# Antibody recognition of Bacillus subtilis frataxin

The target is frataxin from Bacillus subtilis, an intracellular iron chaperone. The site is a face of its beta sheet together with the surrounding loops, and the binder is an antibody Fv with a heavy chain (HC) and a light chain (LC).

Target sequence: MDVFSEYLAGIADPFHRERTEEVLTWIKNKYPNLHTEIKWNQPMFTDHGTFIIGFSVSKKHLAVAPEKVTIAHVEDDIVKAGYDYTEQLIRIPWNGPVDYTLLEKMIEFNILDKADCSTFWRK

Starting design: VH: EVQLVQSGAEVKKPGESLKISCKGSGYSFTDSGIGWVRQMPGKGLEWMGLIDTDNSYTEYSPSFQGQVTISADKSITTAYLQWSSLKASDTAMYYCARITDPFIGRYDSWGQGTLVTVSS VL: DIVMTQTPLSSPVTLGQPASISCRSSQSFGHKDSDALVSWLQQRPGQPPRLLIYEASDRFSGVPDRFSGSGAGTDFTLKISRVEAEDVGVYYCMQTTKYPFTFGGGTKVEIK

Folding the sequences together gives this model.
Amino acid sequence: MDVFSEYLAGIADPFHRERTEEVLTWIKNKYPNLHTEIKWNQPMFTDHGTFIIGFSVSKKHLAVAPEKVTIAHVEDDIVKAGYDYTEQLIRIPWNGPVDYTLLEKMIEFNILDKADCSTFWRK
Amino acid sequence: EVQLVQSGAEVKKPGESLKISCKGSGYSFTDSGIGWVRQMPGKGLEWMGLIDTDNSYTEYSPSFQGQVTISADKSITTAYLQWSSLKASDTAMYYCARITDPFIGRYDSWGQGTLVTVSS
Amino acid sequence: DIVMTQTPLSSPVTLGQPASISCRSSQSFGHKDSDALVSWLQQRPGQPPRLLIYEASDRFSGVPDRFSGSGAGTDFTLKISRVEAEDVGVYYCMQTTKYPFTFGGGTKVEIK
Repeated sequence: MDVFSEYLAGIADPFHRERTEEVLTWIKNKYPNLHTEIKWNQPMFTDHGTFIIGFSVSKKHLAVAPEKVTIAHVEDDIVKAGYDYTEQLIRIPWNGPVDYTLLEKMIEFNILDKADCSTFWRK
Repeated sequence: EVQLVQSGAEVKKPGESLKISCKGSGYSFTDSGIGWVRQMPGKGLEWMGLIDTDNSYTEYSPSFQGQVTISADKSITTAYLQWSSLKASDTAMYYCARITDPFIGRYDSWGQGTLVTVSS
Repeated sequence: DIVMTQTPLSSPVTLGQPASISCRSSQSFGHKDSDALVSWLQQRPGQPPRLLIYEASDRFSGVPDRFSGSGAGTDFTLKISRVEAEDVGVYYCMQTTKYPFTFGGGTKVEIK
């Protein structure tokens, strides 16, 4: 837990902290083969040295970073979830539900699509 | 206290090579990125690129791609900006900055700058 | 590239009075009208830039509360509620949504 503990302690709003912990713990439990780490002061999950998914805490939302290719792949699911998004980020409002089916799709897509990826980031 | 200390001012001629440095201290160097920003005399700020200091992944502005090399040596907590052949138009102040969030781009600590003067 | 257009270019202000600086992006940063990845930097004379605001409205640690940021879509504003002598300098907006990251042209705040 442990790699994320200091990061979580630094989240001032206790509701944002609890929600973030729930999401990170859910991913860790569902995908135990993913490596957990802090990079650029943000929590990330990696697989064989390549980035799978990462997170940022903001005032209005939990930002989810799955890389540009993955956002394009799941764009219809993002719209169905009602989330705002950019080419690189999905914004999950703190006062709305987390769409775990969307998270599963993104994580599983990246695990498969990046199976042969030898760099940390996609190009 | 987070500090980014840059190498001293440089006076160079066109065609010479140059490597300037940015040494980070007061934080875990490999847990943050380093960005480079140019400020031409009397002008605004221009983003040059960034480096992930743990794995040396770089991203360049198209304006600077192929013109400079961004690198880092994590064993001495130092990032570098390098030219193989300087031009007079490279005369500028160059800043490094620490990036604590690659997803939102929080440039939270800045070096003091390195003035590079390139003239015949 | 996303162009960030700042106005005004120069903002002479009486000490103790408010200042307002605008930044407009050439395109929206999201598919809904939500917060953008726009930062505000202060550069005092002869000094490096300093982060004031990130994510349009979040004040960085140690920044006085007289600085506030707002905006959505393509229009962003930095306000200084009561300008002090130490606030003299050039202010830049910066977007970090899409590579290459880009800055506004700068707004000079000065005491008149």

All structures and binding outcomes here are computed predictions, not laboratory measurements. Numbering is sequential along each chain. Binder residues carry HC or LC, and unprefixed residues belong to the target.

At the start, HC Phe103 lies against a patch that includes Met44, Phe51, Ala65, Leu89 and Trp121. HC Asp52 and HC Asp54 pair with Lys39, while the light chain meets the loops around Lys60 and Asp84. Each candidate is built on and compared with the working design, the best so far, and its changes carry forward only where stated.

## The light-chain edge

LC p.Ser34Arg appears to impair predicted binding. The serine, in CDR-L1, packs against Asp84 and hydrogen-bonds to it and to Arg91. Arginine bonds to these residues only through its backbone and brings its positive charge close to Lys60. Repulsion and the loss of short polar contacts are plausible causes.

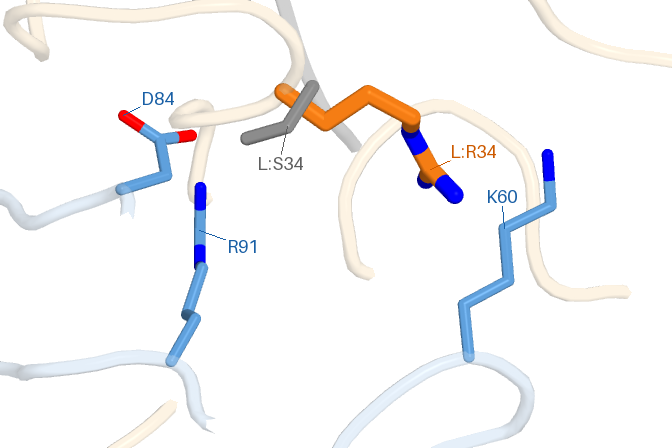
LC p.Ser34Arg beside Lys60, Asp84 and Arg91, with the old side chain in gray, the new one in orange and target residues in blue. Only one of the repeated predictions is pictured each time, with dashes for its possible hydrogen bonds; some don't hold up in repeat predictions, and the text doesn't count them.

Swap in LC p.Tyr99Arg and the modelled binding ends up slightly stronger. The tyrosine, in CDR-L3, has no lasting contact with the target, whereas arginine just reaches Gln88. A flexible cation may suit a loop that also carries Glu87, though so faint a contact explains little. The change enters the working design.

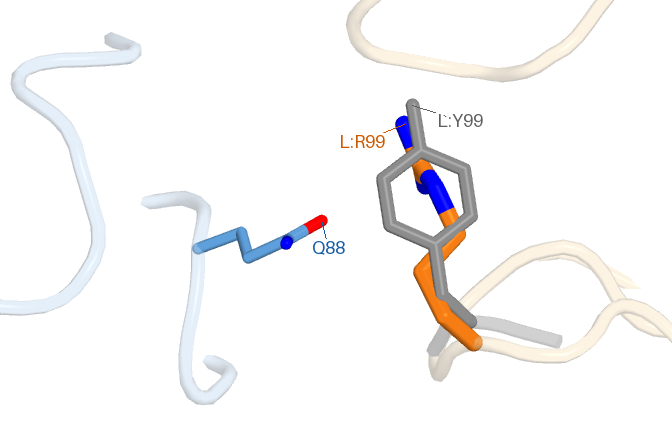
LC p.Tyr99Arg shown with Gln88.

For HC p.Gly33Ile with LC p.Ser34Gln, the model expects binding to fall sharply. In CDR-H1, isoleucine presses on Trp40, which glycine only grazes, and nearby hydrogen bonds to Trp40 and Asn41 disappear. Glutamine gives up the serine's side-chain bond to Asp84 and holds it through the backbone instead. Either position may be short of room, and the pairing leaves open which matters more.

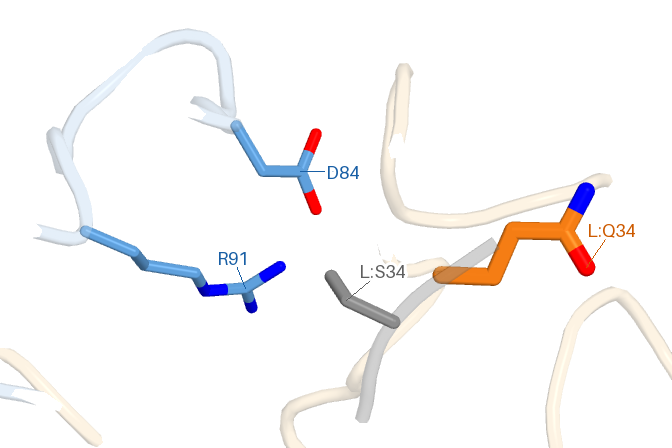
LC p.Ser34Gln shown with Asp84 and Arg91.

## CDR-H3 and the sheet face

HC p.Asp52Glu with HC p.Phe103Leu appears to impair predicted binding severely. Beforehand, the CDR-H2 aspartate engages Lys39 and Trp40, and the CDR-H3 phenylalanine covers the hydrophobic patch. The candidate cannot be placed reliably on the target, so its contacts are unknown. Both changes look conservative, but glutamate's extra length could misplace the charge, and leucine lacks a broad, flat ring.

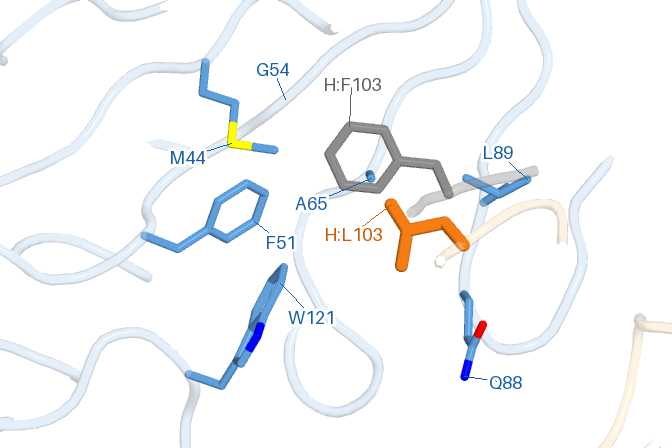
HC p.Phe103Leu shown with Met44, Phe51, Ala65, Leu89 and Trp121.

With HC p.Thr100Gln and LC p.His31Tyr swapped in, the Fv ends up a slightly weaker binder in the model. Glutamine still rests on Asn41 but loses the threonine's backbone bond to Gln42. Tyrosine, like histidine, packs against Tyr85, although a different hydrogen bond replaces their backbone-to-backbone link. Largely preserved packing is consistent with the small penalty.

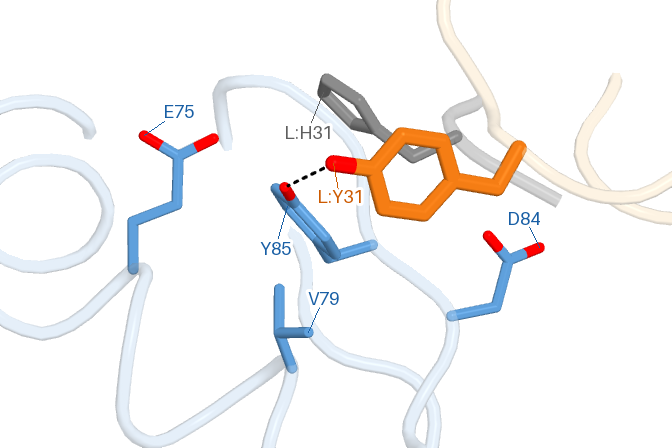
LC p.His31Tyr shown with Glu75, Val79, Asp84 and Tyr85.

For HC p.Ile104Gln with LC p.Lys98Tyr, binding is expected to fall. Glutamine adds a hydrogen bond to Ser56, where isoleucine only packs, and tyrosine lies against Glu87 as lysine does. Elsewhere, the salt bridge from HC Asp52 to Lys39 and the bond from LC Glu55 to Ser58 are lost. These losses, or the removal of a positive charge near Glu87, may outweigh the gain.

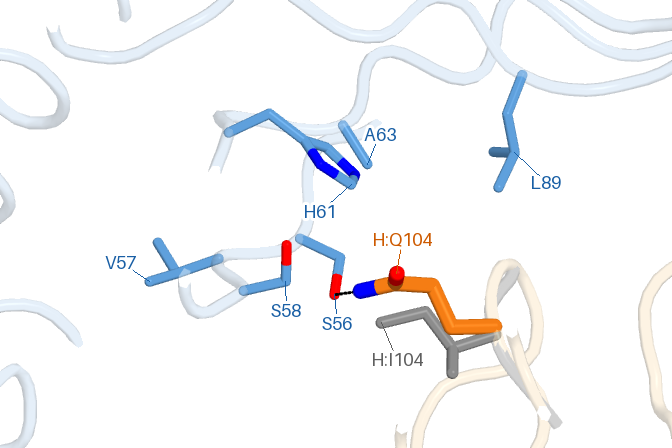
HC p.Ile104Gln shown with Ser56, Ser58, His61, Ala63 and Leu89.

## Around Lys39, Trp40 and Asn41

HC p.Asp31Asn with LC p.His31Ser appears to improve predicted binding. The aspartate holds Trp40 and Asn41 through its backbone alone. Asparagine also packs against Lys39 and Trp40, and its side chain bonds to the backbone of Trp40 and Asn41 and to the Asn41 side chain. An amide can donate hydrogen bonds where a carboxylate only accepts them, which probably suits this loop. The serine gives up Tyr85, but neighbouring CDR-L1 residues gain contacts with Lys60 and Arg91, so it may contribute too. Both changes join the working design.

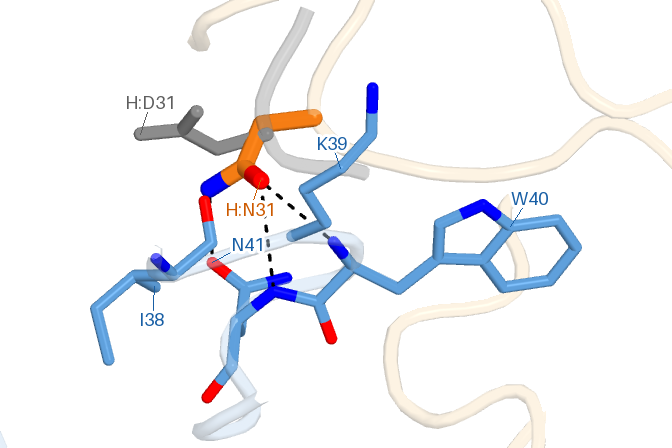
HC p.Asp31Asn shown with Ile38, Lys39, Trp40 and Asn41.

Swap in HC p.Asn31Leu and the predicted binding ends up weaker. Leucine retains backbone bonds to Trp40 and Asn41 but loses the amide's hydrogen bonds and packing. Since the side chains are of similar size, the comparison suggests that this position rewards polar chemistry more than bulk.

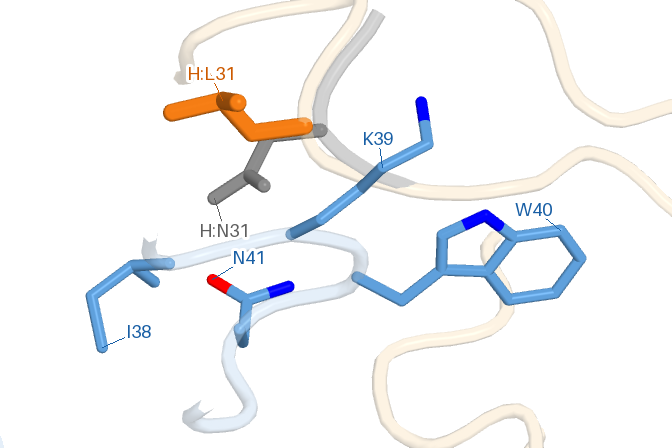
HC p.Asn31Leu shown with Ile38, Lys39, Trp40 and Asn41.

For HC p.Asp54Trp with HC p.Phe103Tyr, the model expects a steep fall in binding. No dependable arrangement of the complex emerges, so explanations rest on the old contacts. Tryptophan cannot replace the aspartate's salt bridge to Lys39, and tyrosine would bring a hydroxyl into a mostly nonpolar patch. Either could be responsible.

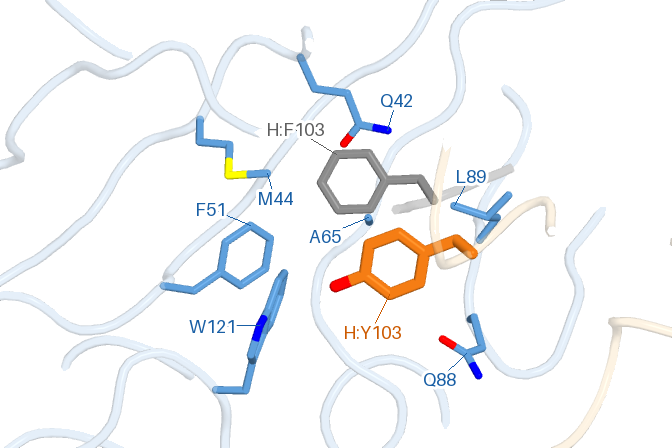
HC p.Phe103Tyr shown with Gln42, Met44, Phe51, Leu89 and Trp121.

HC p.Asn55Trp with LC p.Ser57Tyr appears to weaken modelled binding greatly. The CDR-H2 asparagine only brushes Phe120 and Trp121, whereas tryptophan lies against Lys39, Gly49 and Phe120. In CDR-L2, tyrosine forfeits the serine's hydrogen bond to Lys59. HC Phe103 also loses Leu89, and CDR-L1 loses backbone bonds to Lys60 and Arg91, suggesting that the added bulk disturbs the wider fit.

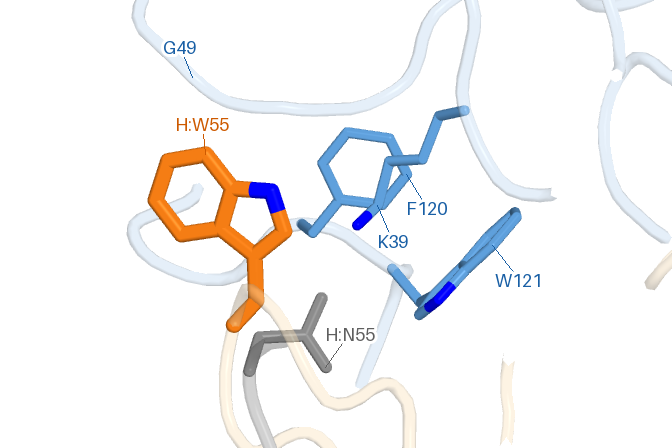
HC p.Asn55Trp shown with Lys39, Gly49, Phe120 and Trp121.

Introduce HC p.Asp54Gly with HC p.Pro102Val and the Fv ends up a far weaker predicted binder. Valine preserves the proline's packing against Trp40 and Trp121 and adds a backbone bond to Gln42. Glycine removes a salt bridge to Lys39, and HC Asn31 loses part of its hold on the adjoining loop. Both changes could also loosen their own loops, since glycine adds backbone freedom and proline restricts it.

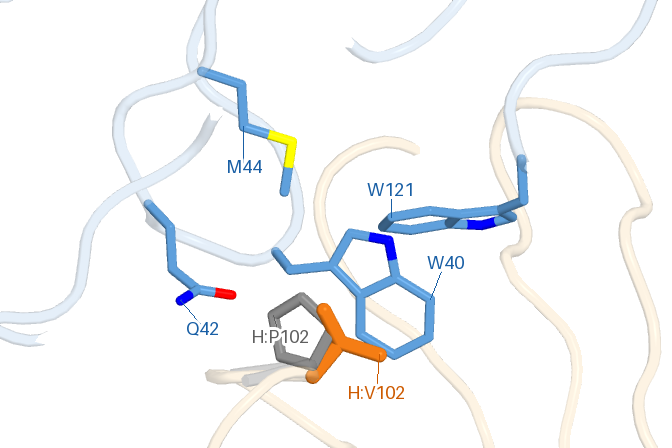
HC p.Pro102Val shown with Trp40, Gln42, Met44 and Trp121.

## The hydrophobic patch and its polar surroundings

For HC p.Arg106Ile with LC p.Ser34Thr, the model expects binding to hold. The arginine scarcely reaches Gln42, and isoleucine makes no persistent contact. Threonine keeps the serine's hydroxyl, bonding to and packing against both Asp84 and Arg91. This fits a preference for a small hydroxyl-bearing residue there, but the added contacts bring no net gain and the working design stands.

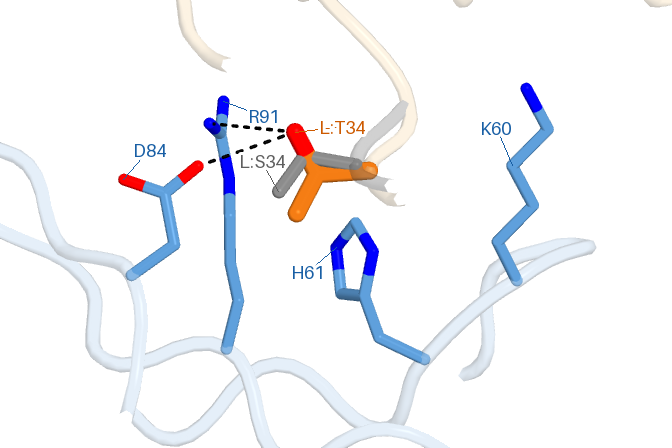
LC p.Ser34Thr shown with Lys60, His61, Asp84 and Arg91.

HC p.Ile51Leu with HC p.Ile104His appears to impair computed binding. HC position 51 only skims Trp40 with either side chain. Histidine turns light contact with Ser56 and Leu89 into a hydrogen bond to Ser56 and packing against Ser56 and Ala63. Meanwhile HC Asp101 loses its bond to Gln42, and HC Pro102 loses Trp121. As with glutamine, a polar residue at HC position 104 may gain Ser56 at its neighbours' expense.

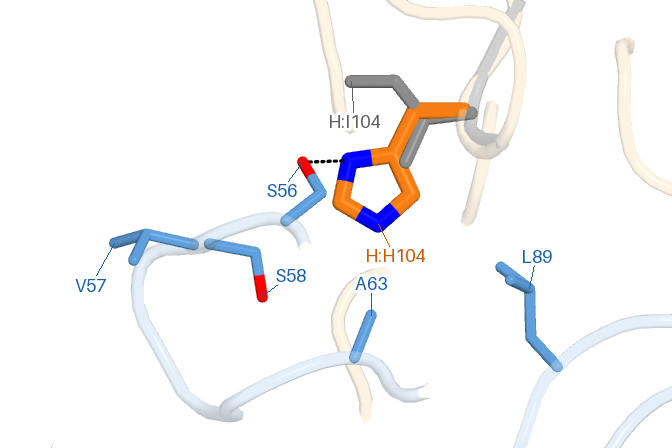
HC p.Ile104His shown with Ser56, Val57, Ser58, Ala63 and Leu89.

Swap in HC p.Asp52Phe and the modelled binding ends up weaker. Phenylalanine still packs against Trp40 and Trp121 but cannot reproduce the aspartate's hydrogen bonds to them, and HC Ile99 loses contact with Trp40. Each tryptophan offers a ring NH as well as a nonpolar face, and here an acceptor seems to serve better than another ring.

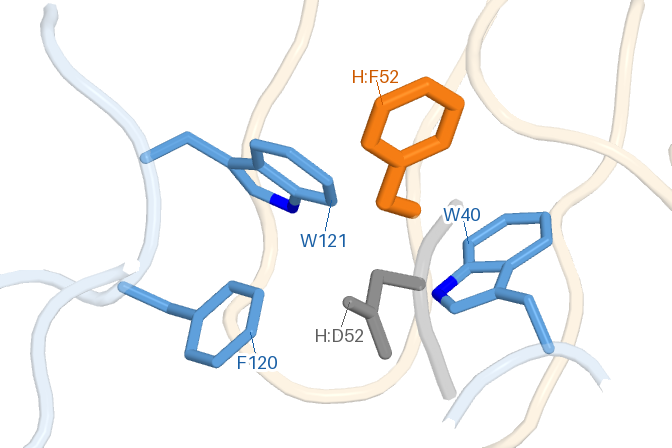
HC p.Asp52Phe shown with Trp40, Phe120 and Trp121.

For HC p.Asp101Asn with LC p.Thr97Asn, binding is expected to rise slightly. HC Asn101 keeps the bond to Ser56 and the packing against Gln42, though not the hydrogen bond to Gln42. LC Asn97 stays against Thr86 and adds a hydrogen bond to Arg91. The benefit may come from that bond or from the lower cost of burying a neutral amide. Both changes pass into the working design.

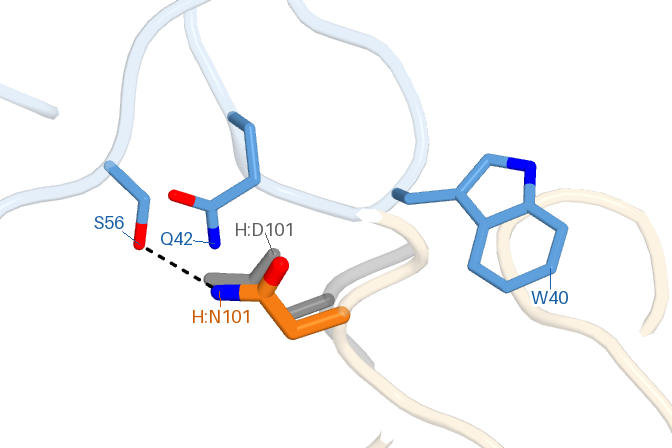
HC p.Asp101Asn shown with Trp40, Gln42 and Ser56.

HC p.Ser32Tyr with HC p.Phe103Trp appears to have essentially no effect on predicted binding. Tyrosine packs against and bonds to Asn41, where serine only grazes Trp40. Tryptophan covers much of the phenylalanine's patch, trading Phe55 and Trp121 for Ser56 and Gln88. The patch seems able to take a larger ring, although the changes could be offsetting each other. Neither is kept.

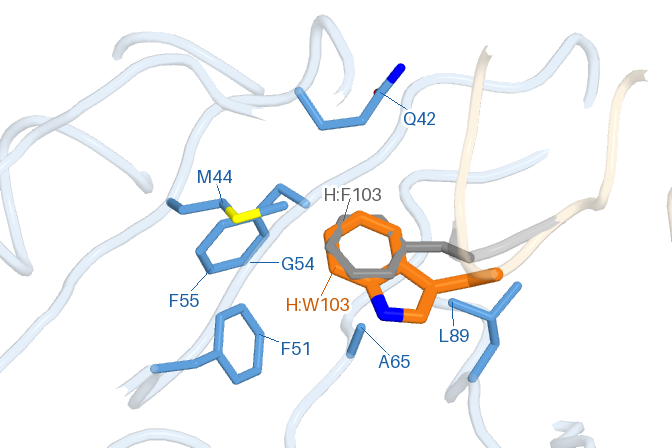
HC p.Phe103Trp shown with Gln42, Met44, Phe51, Phe55, Ala65 and Leu89.

## The Lys60 and Asp84 loops

With LC p.Lys32Glu and LC p.Phe101His swapped in, the candidate is predicted to bind much like the working design, which stays as it is. LC position 32 bonds to Lys60 through its backbone in both forms, which probably explains why charge reversal is tolerated. Neither side chain at LC position 101 keeps contact with the target.

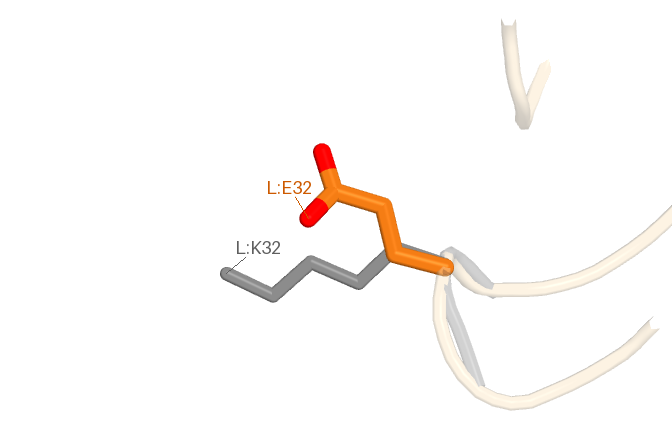
LC p.Lys32Glu, with no target residue near enough to be drawn.

For LC p.Ser31Arg with LC p.Asp35His, the model expects binding to fall. The serine hydrogen-bonds to Asp84 through both side chain and backbone, whereas arginine hardly meets it despite the complementary charge. Histidine keeps the aspartate's packing from Ser58 to His61 and gains a backbone bond to Arg91, but loses bonds to Lys59 and His61. Short polar side chains probably fit these loops more closely.

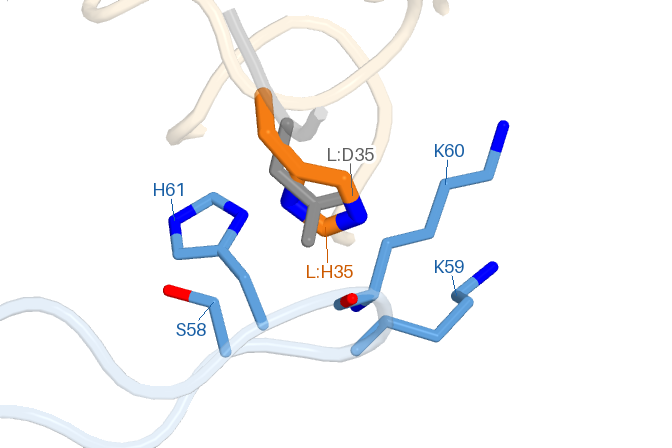
LC p.Asp35His shown with Ser58, Lys59, Lys60 and His61.

## The whole interface

The best design combines HC p.Asp31Asn and HC p.Asp101Asn with LC p.His31Ser, LC p.Thr97Asn and LC p.Tyr99Arg. Its predicted binding is far better than that of the starting design, and its interface is modelled with confidence.

Final design: VH: EVQLVQSGAEVKKPGESLKISCKGSGYSFTNSGIGWVRQMPGKGLEWMGLIDTDNSYTEYSPSFQGQVTISADKSITTAYLQWSSLKASDTAMYYCARITNPFIGRYDSWGQGTLVTVSS VL: DIVMTQTPLSSPVTLGQPASISCRSSQSFGSKDSDALVSWLQQRPGQPPRLLIYEASDRFSGVPDRFSGSGAGTDFTLKISRVEAEDVGVYYCMQTNKRPFTFGGGTKVEIK

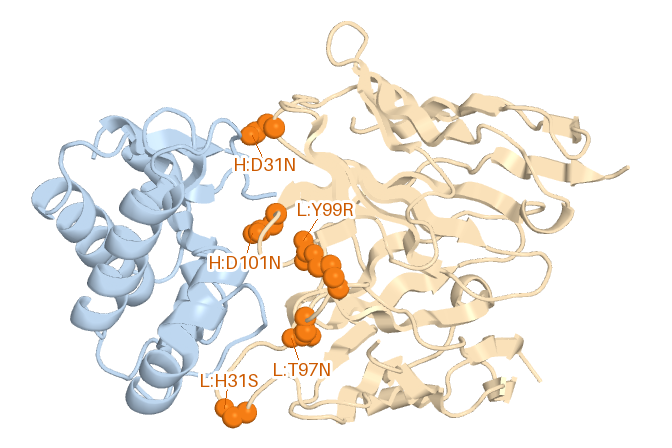
The whole final complex, with the target in pale blue, the binder in pale orange and side chains that differ from the start as orange spheres.

At the centre, the predictions favor an aromatic ring at HC position 103 over Met44, Phe51, Ala65 and Leu89, with phenylalanine sufficient and tryptophan apparently tolerated. Beside it, they favor HC Asp52 and HC Asp54 facing Lys39, HC Pro102 against Trp40, and asparagine at HC position 31 bonding to Trp40 and Asn41.

Around the rim, they favor compact polar residues: serine at LC position 31 and serine or threonine at LC position 34 for Asp84, and LC Asp35 along the Lys60 loop. LC Arg99 near Gln88 brings a slight predicted gain, as does the pair of HC Asn101 at Ser56 and LC Asn97 at Arg91.

Single changes argue most directly against leucine at HC position 31, phenylalanine at HC position 52 and arginine at LC position 34. Paired changes caution, with less certainty, against removing HC Asp54, placing leucine or tyrosine at HC position 103, making HC Ile104 polar, or adding bulk at HC positions 33 and 55 or LC positions 31 and 57. On this surface, the predictions generally favor well-placed hydrogen bonds from short side chains over extra packing from large ones.